# Nanobody changes at the surface of a bacterial ferredoxin-type domain

The target is a bacterial 4Fe-4S ferredoxin-type domain-containing protein, and the binder is a 120-residue nanobody (VHH).

Target sequence: MNSPADKVTIEKKRCKGCELCVIFCPRKRISMSAGLNAYGVRYAVFTDETGEAACNSCGFCYLVCPEVAIEIRK

Starting nanobody: QVQLQESGGGLVQPGGSLRLSCAASGSSYSPYIMGWYRQDPGKGRELVALINIYGRILYAGSVKGRFTISRDNAKNTVYLEMSSLKPEDTAVYYCNAYILYPSGRLEEFWGQGTQVTVSS

Predicted structure:
Amino acid sequence: MNSPADKVTIEKKRCKGCELCVIFCPRKRISMSAGLNAYGVRYAVFTDETGEAACNSCGFCYLVCPEVAIEIRK
Amino acid sequence: QVQLQESGGGLVQPGGSLRLSCAASGSSYSPYIMGWYRQDPGKGRELVALINIYGRILYAGSVKGRFTISRDNAKNTVYLEMSSLKPEDTAVYYCNAYILYPSGRLEEFWGQGTQVTVSS
């Protein structure tokens, strides 16, 4: 689920479930969904936190996504 | 066996320029991500710049506007053009690459490092 305030937005319909963004997120703010998208795969989901666990807008998830499904809010 | 061969390091005066190169060999797969990290003595490695095979780029804030990363996919080679060099850029620069296999497995590789020293 994305919200307008999220630092990271992930387009669920473009995701093909490779999990690279989960592996590369240093703050562990990205996980895989319980449900499936139209491709029949679990998609990546961004959930932020506060404090030391918060997303630091590093951009690594944007860099690694082969489907170009991830954007970083400015 | 995958090898990363670095070149271009050295001693330069403040305000000077250097160009680093790193060529990947030993695999039939082109690296998905290539780039550079650097390390000061007694500290961990820090990101400098990364570029994926499609040309998406990530820079560390400290080098943005002064360094330019590029790659030549036909040669599996990444370049770092460093300009306006400062003493705080002094470090060992390590080439870093990731190969993404058809299985979805990602494998990481490192070069042996090249010294960049910015000093008068």

The site is a largely hydrophobic surface formed by the target's helical residues Leu20, Ile23, Phe24, Phe60 and Tyr62 to Val64, bordered by loops and a strand. Numbering runs sequentially along each chain, rather than by an antibody scheme. All structures and outcomes are computed predictions, untested by experiment.

## CDR1, CDR2 and the surface around target Leu63

Following Tyr32→Leu, Ile57→Thr and Leu58→Tyr together, the complex is predicted to be more stable than with the starting nanobody. The pose shifts, and binder residue 32 trades its contacts with target Val64 and Pro66 for packing on Phe24. Binder Tyr58 leaves target Phe60 but hydrogen-bonds to the Ser57 backbone and extends its packing to Cys58, Tyr62, Ile72 and Lys74. Thr57, like the isoleucine, only grazes the target. No single change can be credited from this candidate, which becomes the running best.

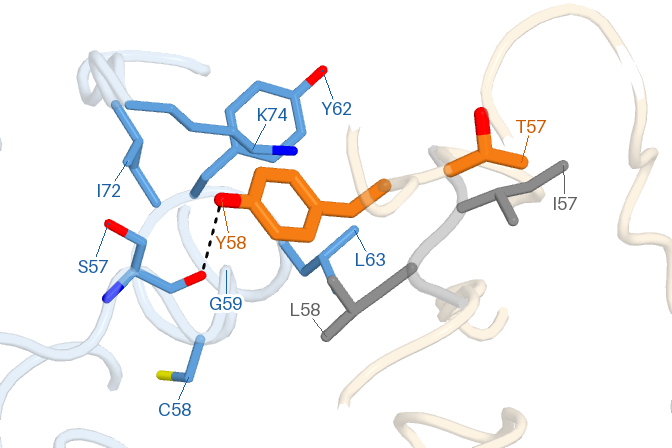
Leu58→Tyr and Ile57→Thr near target Ser57, Tyr62, Leu63 and Lys74, with old side chains gray, new ones orange and target residues blue. These views use one predicted model apiece and draw its polar contacts as dashes; only those that persist from model to model count as bonds in the text.

With Arg56→Trp, the binder likely ranks far below the running best. The arginine hydrogen-bonds to the backbone of target Tyr62 and packs against Tyr62, Leu63 and Val68, whereas the variant has no reliable pose. A rigid ring probably cannot replace a flexible chain ending in hydrogen-bond donors.

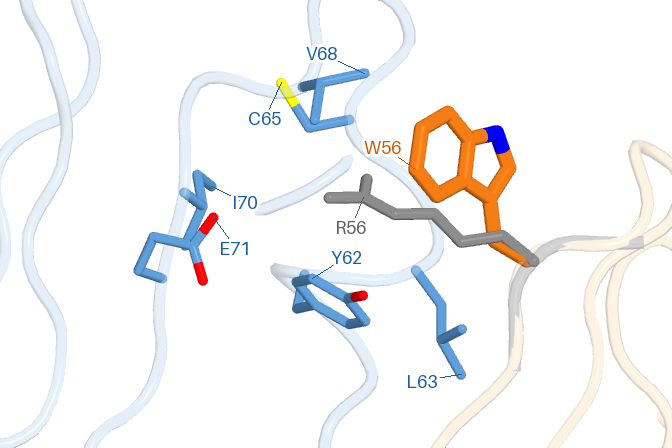
Arg56→Trp, overlaid on the earlier pose, near target Tyr62, Leu63 and Val68.

The predicted effect of Tyr58→Ala is much weaker binding. The variant cannot be placed with confidence, plausibly because a methyl group supplies neither the tyrosine's bond to target Ser57 nor its broad packing.

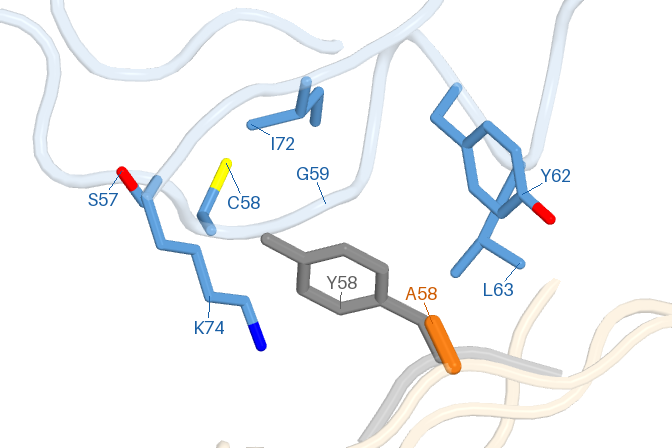
Tyr58→Ala, overlaid on the earlier pose, near target Ser57, Tyr62, Leu63 and Ile72.

For the Arg56→Gly variant, binding is expected to decrease sharply relative to the running best. No dependable pose emerges. Glycine has no side chain to reach target Tyr62 or Val68, which suggests that excess bulk alone does not explain the tryptophan result.

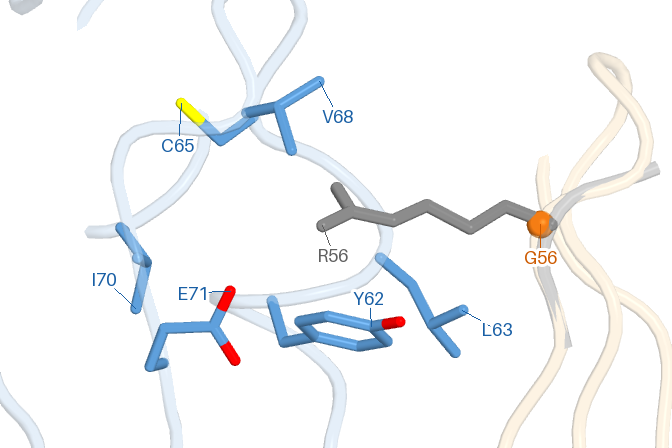
Arg56→Gly, overlaid on the earlier pose, near target Tyr62, Leu63 and Val68.

Carrying Tyr58→Asn, the modelled complex appears less stable than the running best. Asparagine hydrogen-bonds to target Lys74 and the Cys58 backbone, but the ring's packing disappears, as does the bond from binder Arg56 to target Tyr62. Polar contacts alone seem an incomplete substitute.

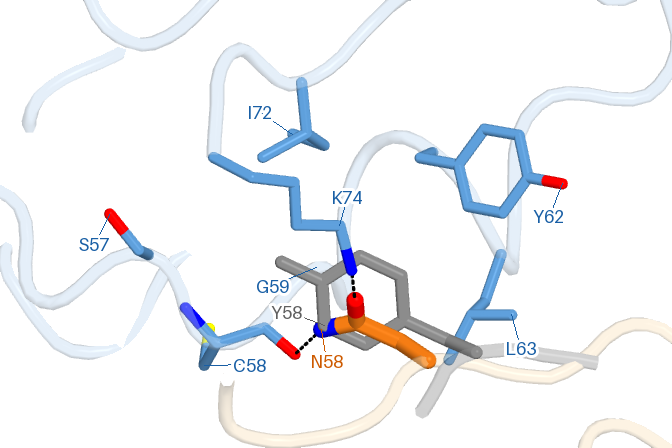
Tyr58→Asn beside target Cys58, Tyr62, Leu63 and Lys74.

Following Arg56→Leu, the complex is predicted to be far less stable, and its arrangement is uncertain. Leucine is hydrophobic but cannot donate a side-chain hydrogen bond to target Tyr62. Together with tryptophan and glycine, it points to a need for both reach and a polar tip.

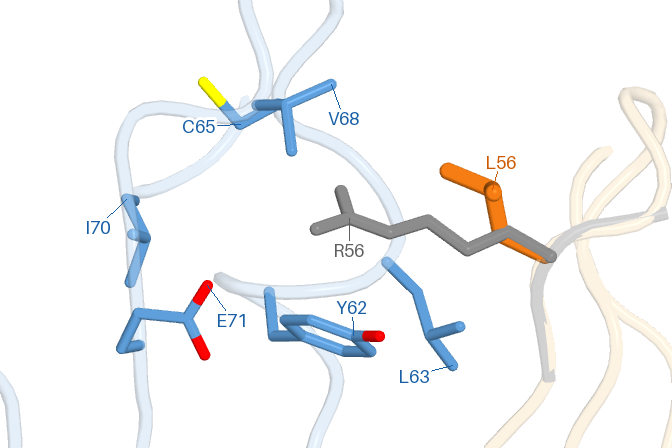
Arg56→Leu, overlaid on the earlier pose, near target Tyr62, Leu63 and Val68.

With Asn52→Ser, the binder is predicted to rank alongside the running best. Serine keeps both the packing on target Leu63 and the hydrogen bond to its backbone, so either small polar residue appears to serve. The running best retains Asn52.

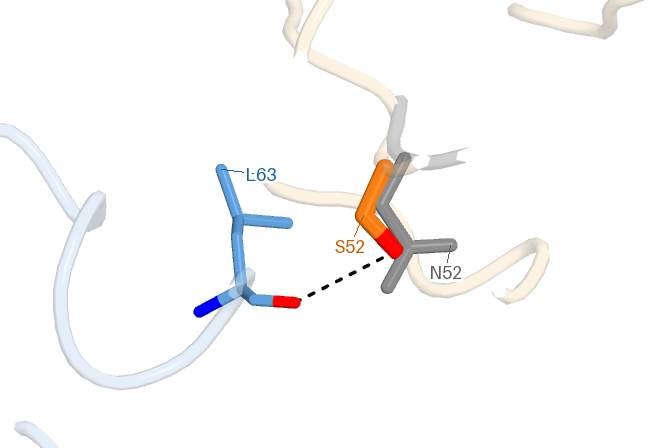
Asn52→Ser beside target Leu63.

## CDR3 and the helix bearing target Ile23 and Phe24

The predicted effect of Gly104→Asn is stronger binding. Glycine makes no persistent contact, whereas asparagine packs on target Ile23, and binder Ile33 regains contact with target Val64. A modest side chain may usefully extend the edge of the interface. This candidate becomes the running best.

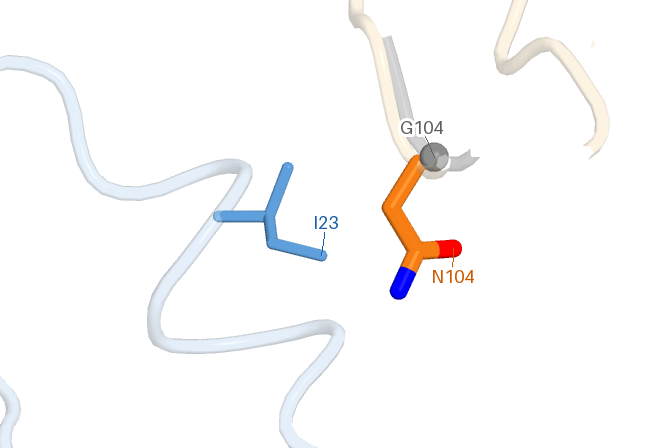
Gly104→Asn beside target Ile23.

For the Leu100→Ala variant, binding is expected to fall far below the running best. Leucine packs on target Phe24, while alanine makes no lasting contact. Binder Tyr98 also loses target Phe24 and binder Leu106 loses target Ile23, suggesting that the leucine supports a wider hydrophobic cluster.

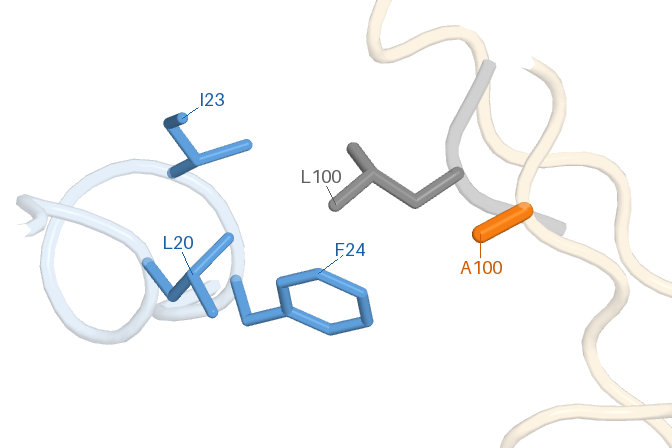
Leu100→Ala near target Leu20, Ile23 and Phe24.

Carrying Asn104→Trp, the modelled complex appears less stable than the running best. Tryptophan keeps target Ile23 and adds Leu20, but binder Asn52 stops packing on target Leu63. The larger ring may disturb the fit elsewhere.

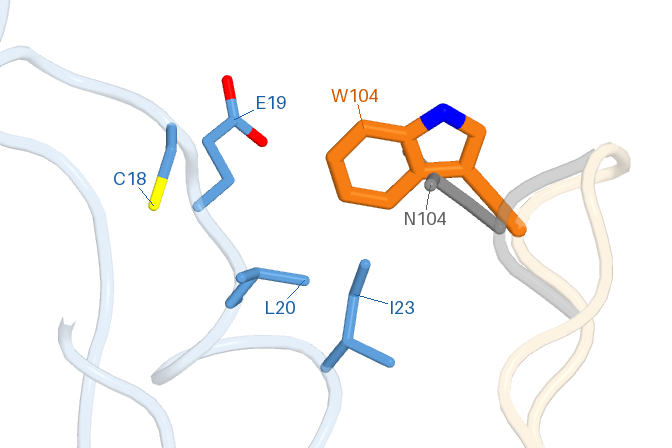
Asn104→Trp beside target Leu20 and Ile23.

## Contacts across the three loops

Following Tyr58→Leu, which restores the starting residue, the complex is predicted to be less stable. Leucine packs on target Cys58, Phe60 and Leu63 but gives up Tyr62, Ile72 and the Ser57 bond. The pose shifts, and CDR1 loses target Phe24, although CDR2 forms new hydrogen bonds elsewhere. Tyrosine's advantage over alanine, asparagine and leucine probably lies in combining a broad ring with a hydroxyl.

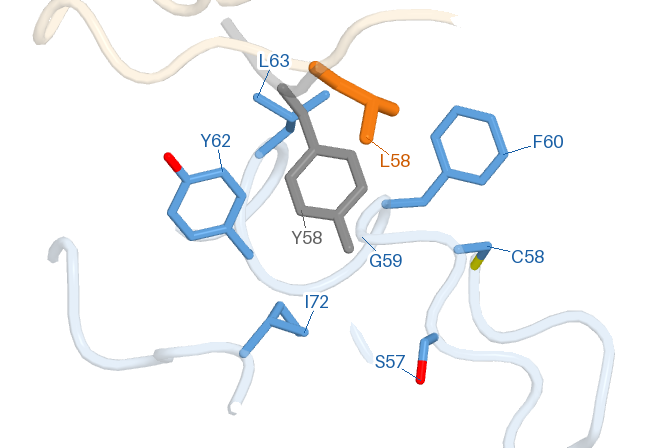
Tyr58→Leu near target Ser57, Cys58, Phe60 and Leu63.

With Asn52→Tyr, the binder likely ranks far below the running best. The ring packs on target Leu63 and Val64 but forfeits the bond to the Leu63 backbone. Since serine keeps that bond and is tolerated, this position seems to need a short hydrogen-bonding side chain.

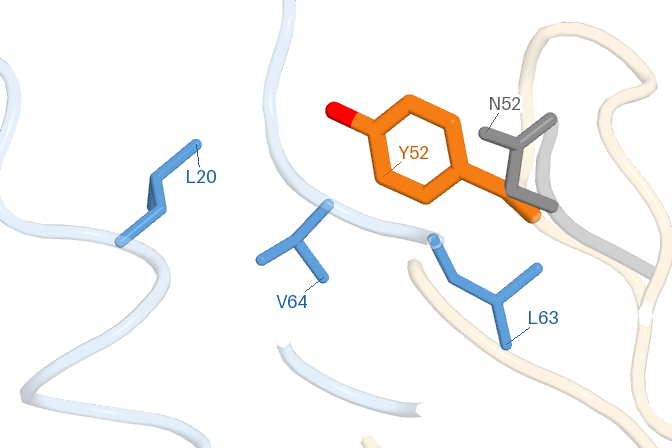
Asn52→Tyr beside target Leu63 and Val64.

The predicted effect of Ile33→Glu is much weaker binding. Isoleucine sits against target Phe24, Phe60, Leu63 and Val64, and the variant has no well-defined pose. Burying a carboxylate among these nonpolar groups would probably be costly.

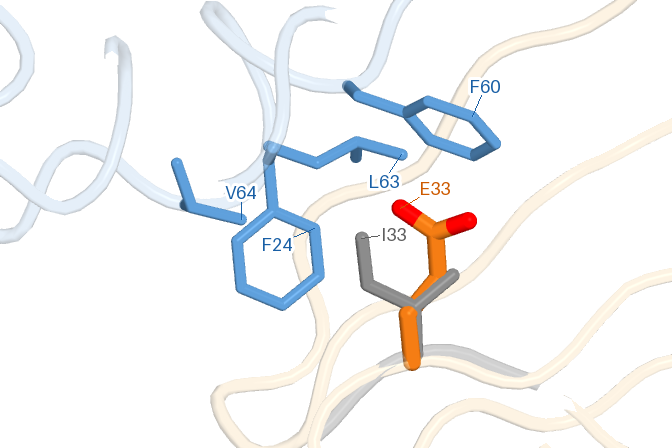
Ile33→Glu, overlaid on the earlier pose, near target Phe24, Phe60, Leu63 and Val64.

For the Leu106→Tyr variant, binding is expected to stay level with the running best. Both side chains pack on target Ile23 and Phe24, so the position appears to accept either aliphatic or aromatic bulk. Leu106 is retained.

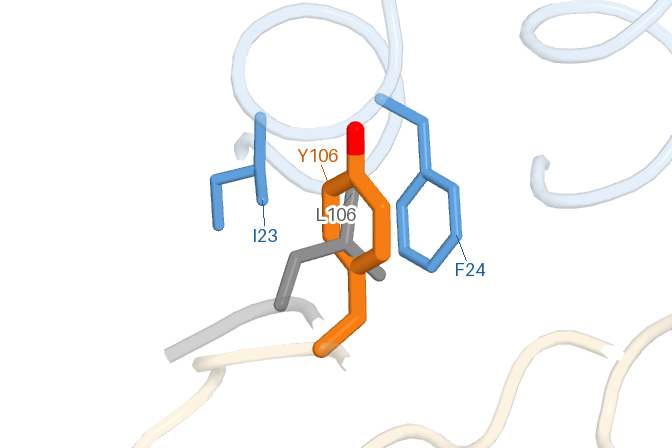
Leu106→Tyr beside target Ile23 and Phe24.

Carrying Tyr59→Leu, the modelled complex appears less stable than the running best. The tyrosine only brushes target Lys74, and leucine has no consistent contact. Binder Ile33 loses target Val64 and binder Tyr98 loses target Phe24, so the effect may be indirect.

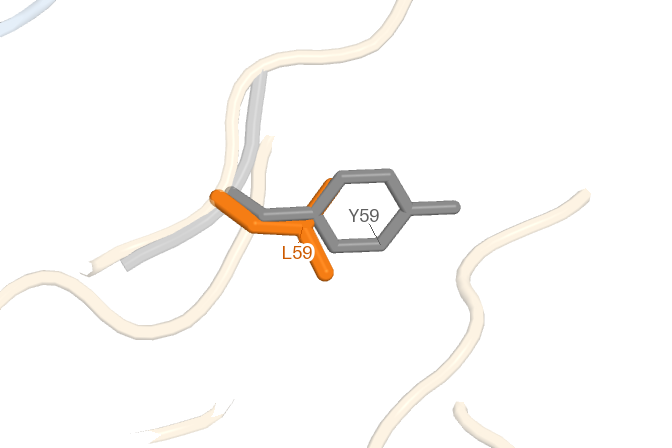
Tyr59→Leu, with no target residue close enough to be drawn.

Following Thr57→Ile, another return to a starting residue, the complex is predicted to be less stable. Both residues merely graze target Tyr62 and Leu63, so their own contacts do not explain the difference. Binder Leu32 and Ile33 lose target Phe24, hinting that threonine helps position the nanobody.

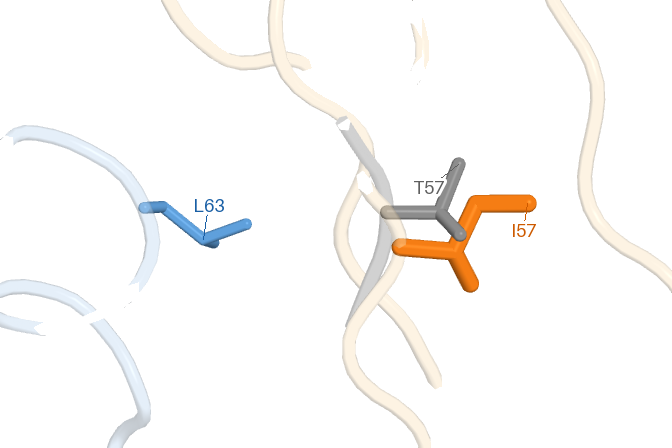
Thr57→Ile near target Leu63.

## The surface around target Phe24 and Phe60

With Leu50→Val, Tyr98→Gln and Leu106→Ser together, the binder likely ranks far below the running best. The replaced residues pack on target Phe60 and Leu63, Phe24 and Phe60, and Ile23 and Phe24, respectively, and the variant yields no trustworthy pose. The combined loss of nonpolar surface is a plausible cause, but the individual contributions are unresolved.

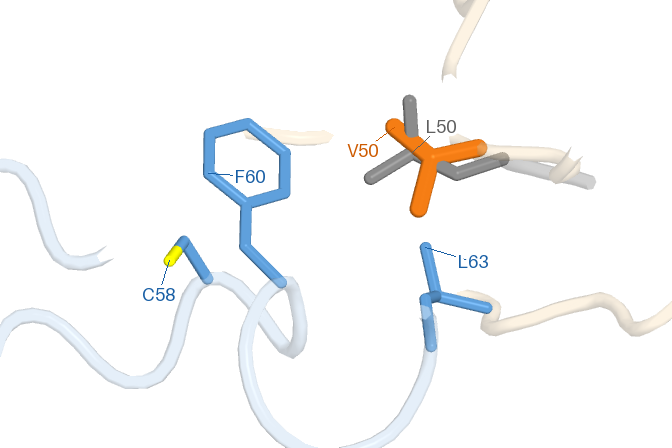
Leu50→Val near target Cys58, Phe60 and Leu63.

The predicted effect of Tyr98→Pro is stronger binding. Proline packs on target Phe24 and Phe60, as tyrosine does, while binder Ile33 loses target Val64. The contacts do not account for the gain, though the compact ring may fit better or stiffen the base of CDR3. This candidate becomes the running best.

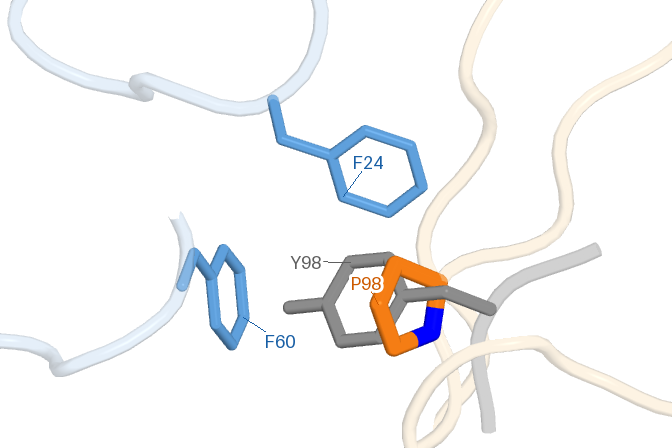
Tyr98→Pro beside target Phe24 and Phe60.

## The overall interface

The best design overall carries Tyr32→Leu, Ile57→Thr, Leu58→Tyr, Tyr98→Pro and Gly104→Asn. It is predicted to bind far better than the starting nanobody, and its interface is modelled with confidence.

Final nanobody: QVQLQESGGGLVQPGGSLRLSCAASGSSYSPLIMGWYRQDPGKGRELVALINIYGRTYYAGSVKGRFTISRDNAKNTVYLEMSSLKPEDTAVYYCNAPILYPSNRLEEFWGQGTQVTVSS

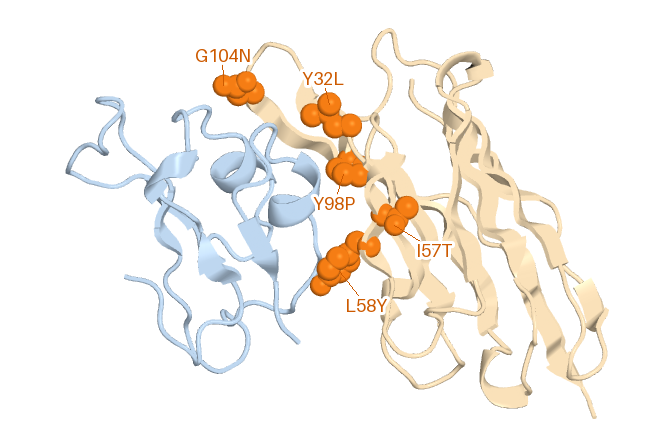
The final complex, with the target pale blue, the binder pale orange and side chains that differ from the start shown as orange spheres.

The predictions favor nonpolar cover for target Ile23, Phe24, Phe60 and Leu63. On the binder, this comes from Ile33, Leu100, proline at 98 and leucine or tyrosine at 106. Leu32 and Leu50 also pack here, although neither position is tested alone. At the edge, asparagine at 104 suits target Ile23 better than glycine or tryptophan.

In CDR2, the predictions favor side chains that pack while hydrogen-bonding to the target's backbone: asparagine or serine at 52 for Leu63, arginine at 56 for Tyr62, and tyrosine at 58 for Ser57. Binder Thr57 and Tyr59 are also preferred despite little contact, with the Tyr59 backbone bonding to target Lys74 in the final model.

The changes predicted to be most damaging, and so the ones to avoid, are a negative charge at binder position 33, a bulky ring at 52, any tested replacement of Arg56, truncation of 58 or 100 to alanine, and shrinking 50, 98 and 106 together to valine, glutamine and serine.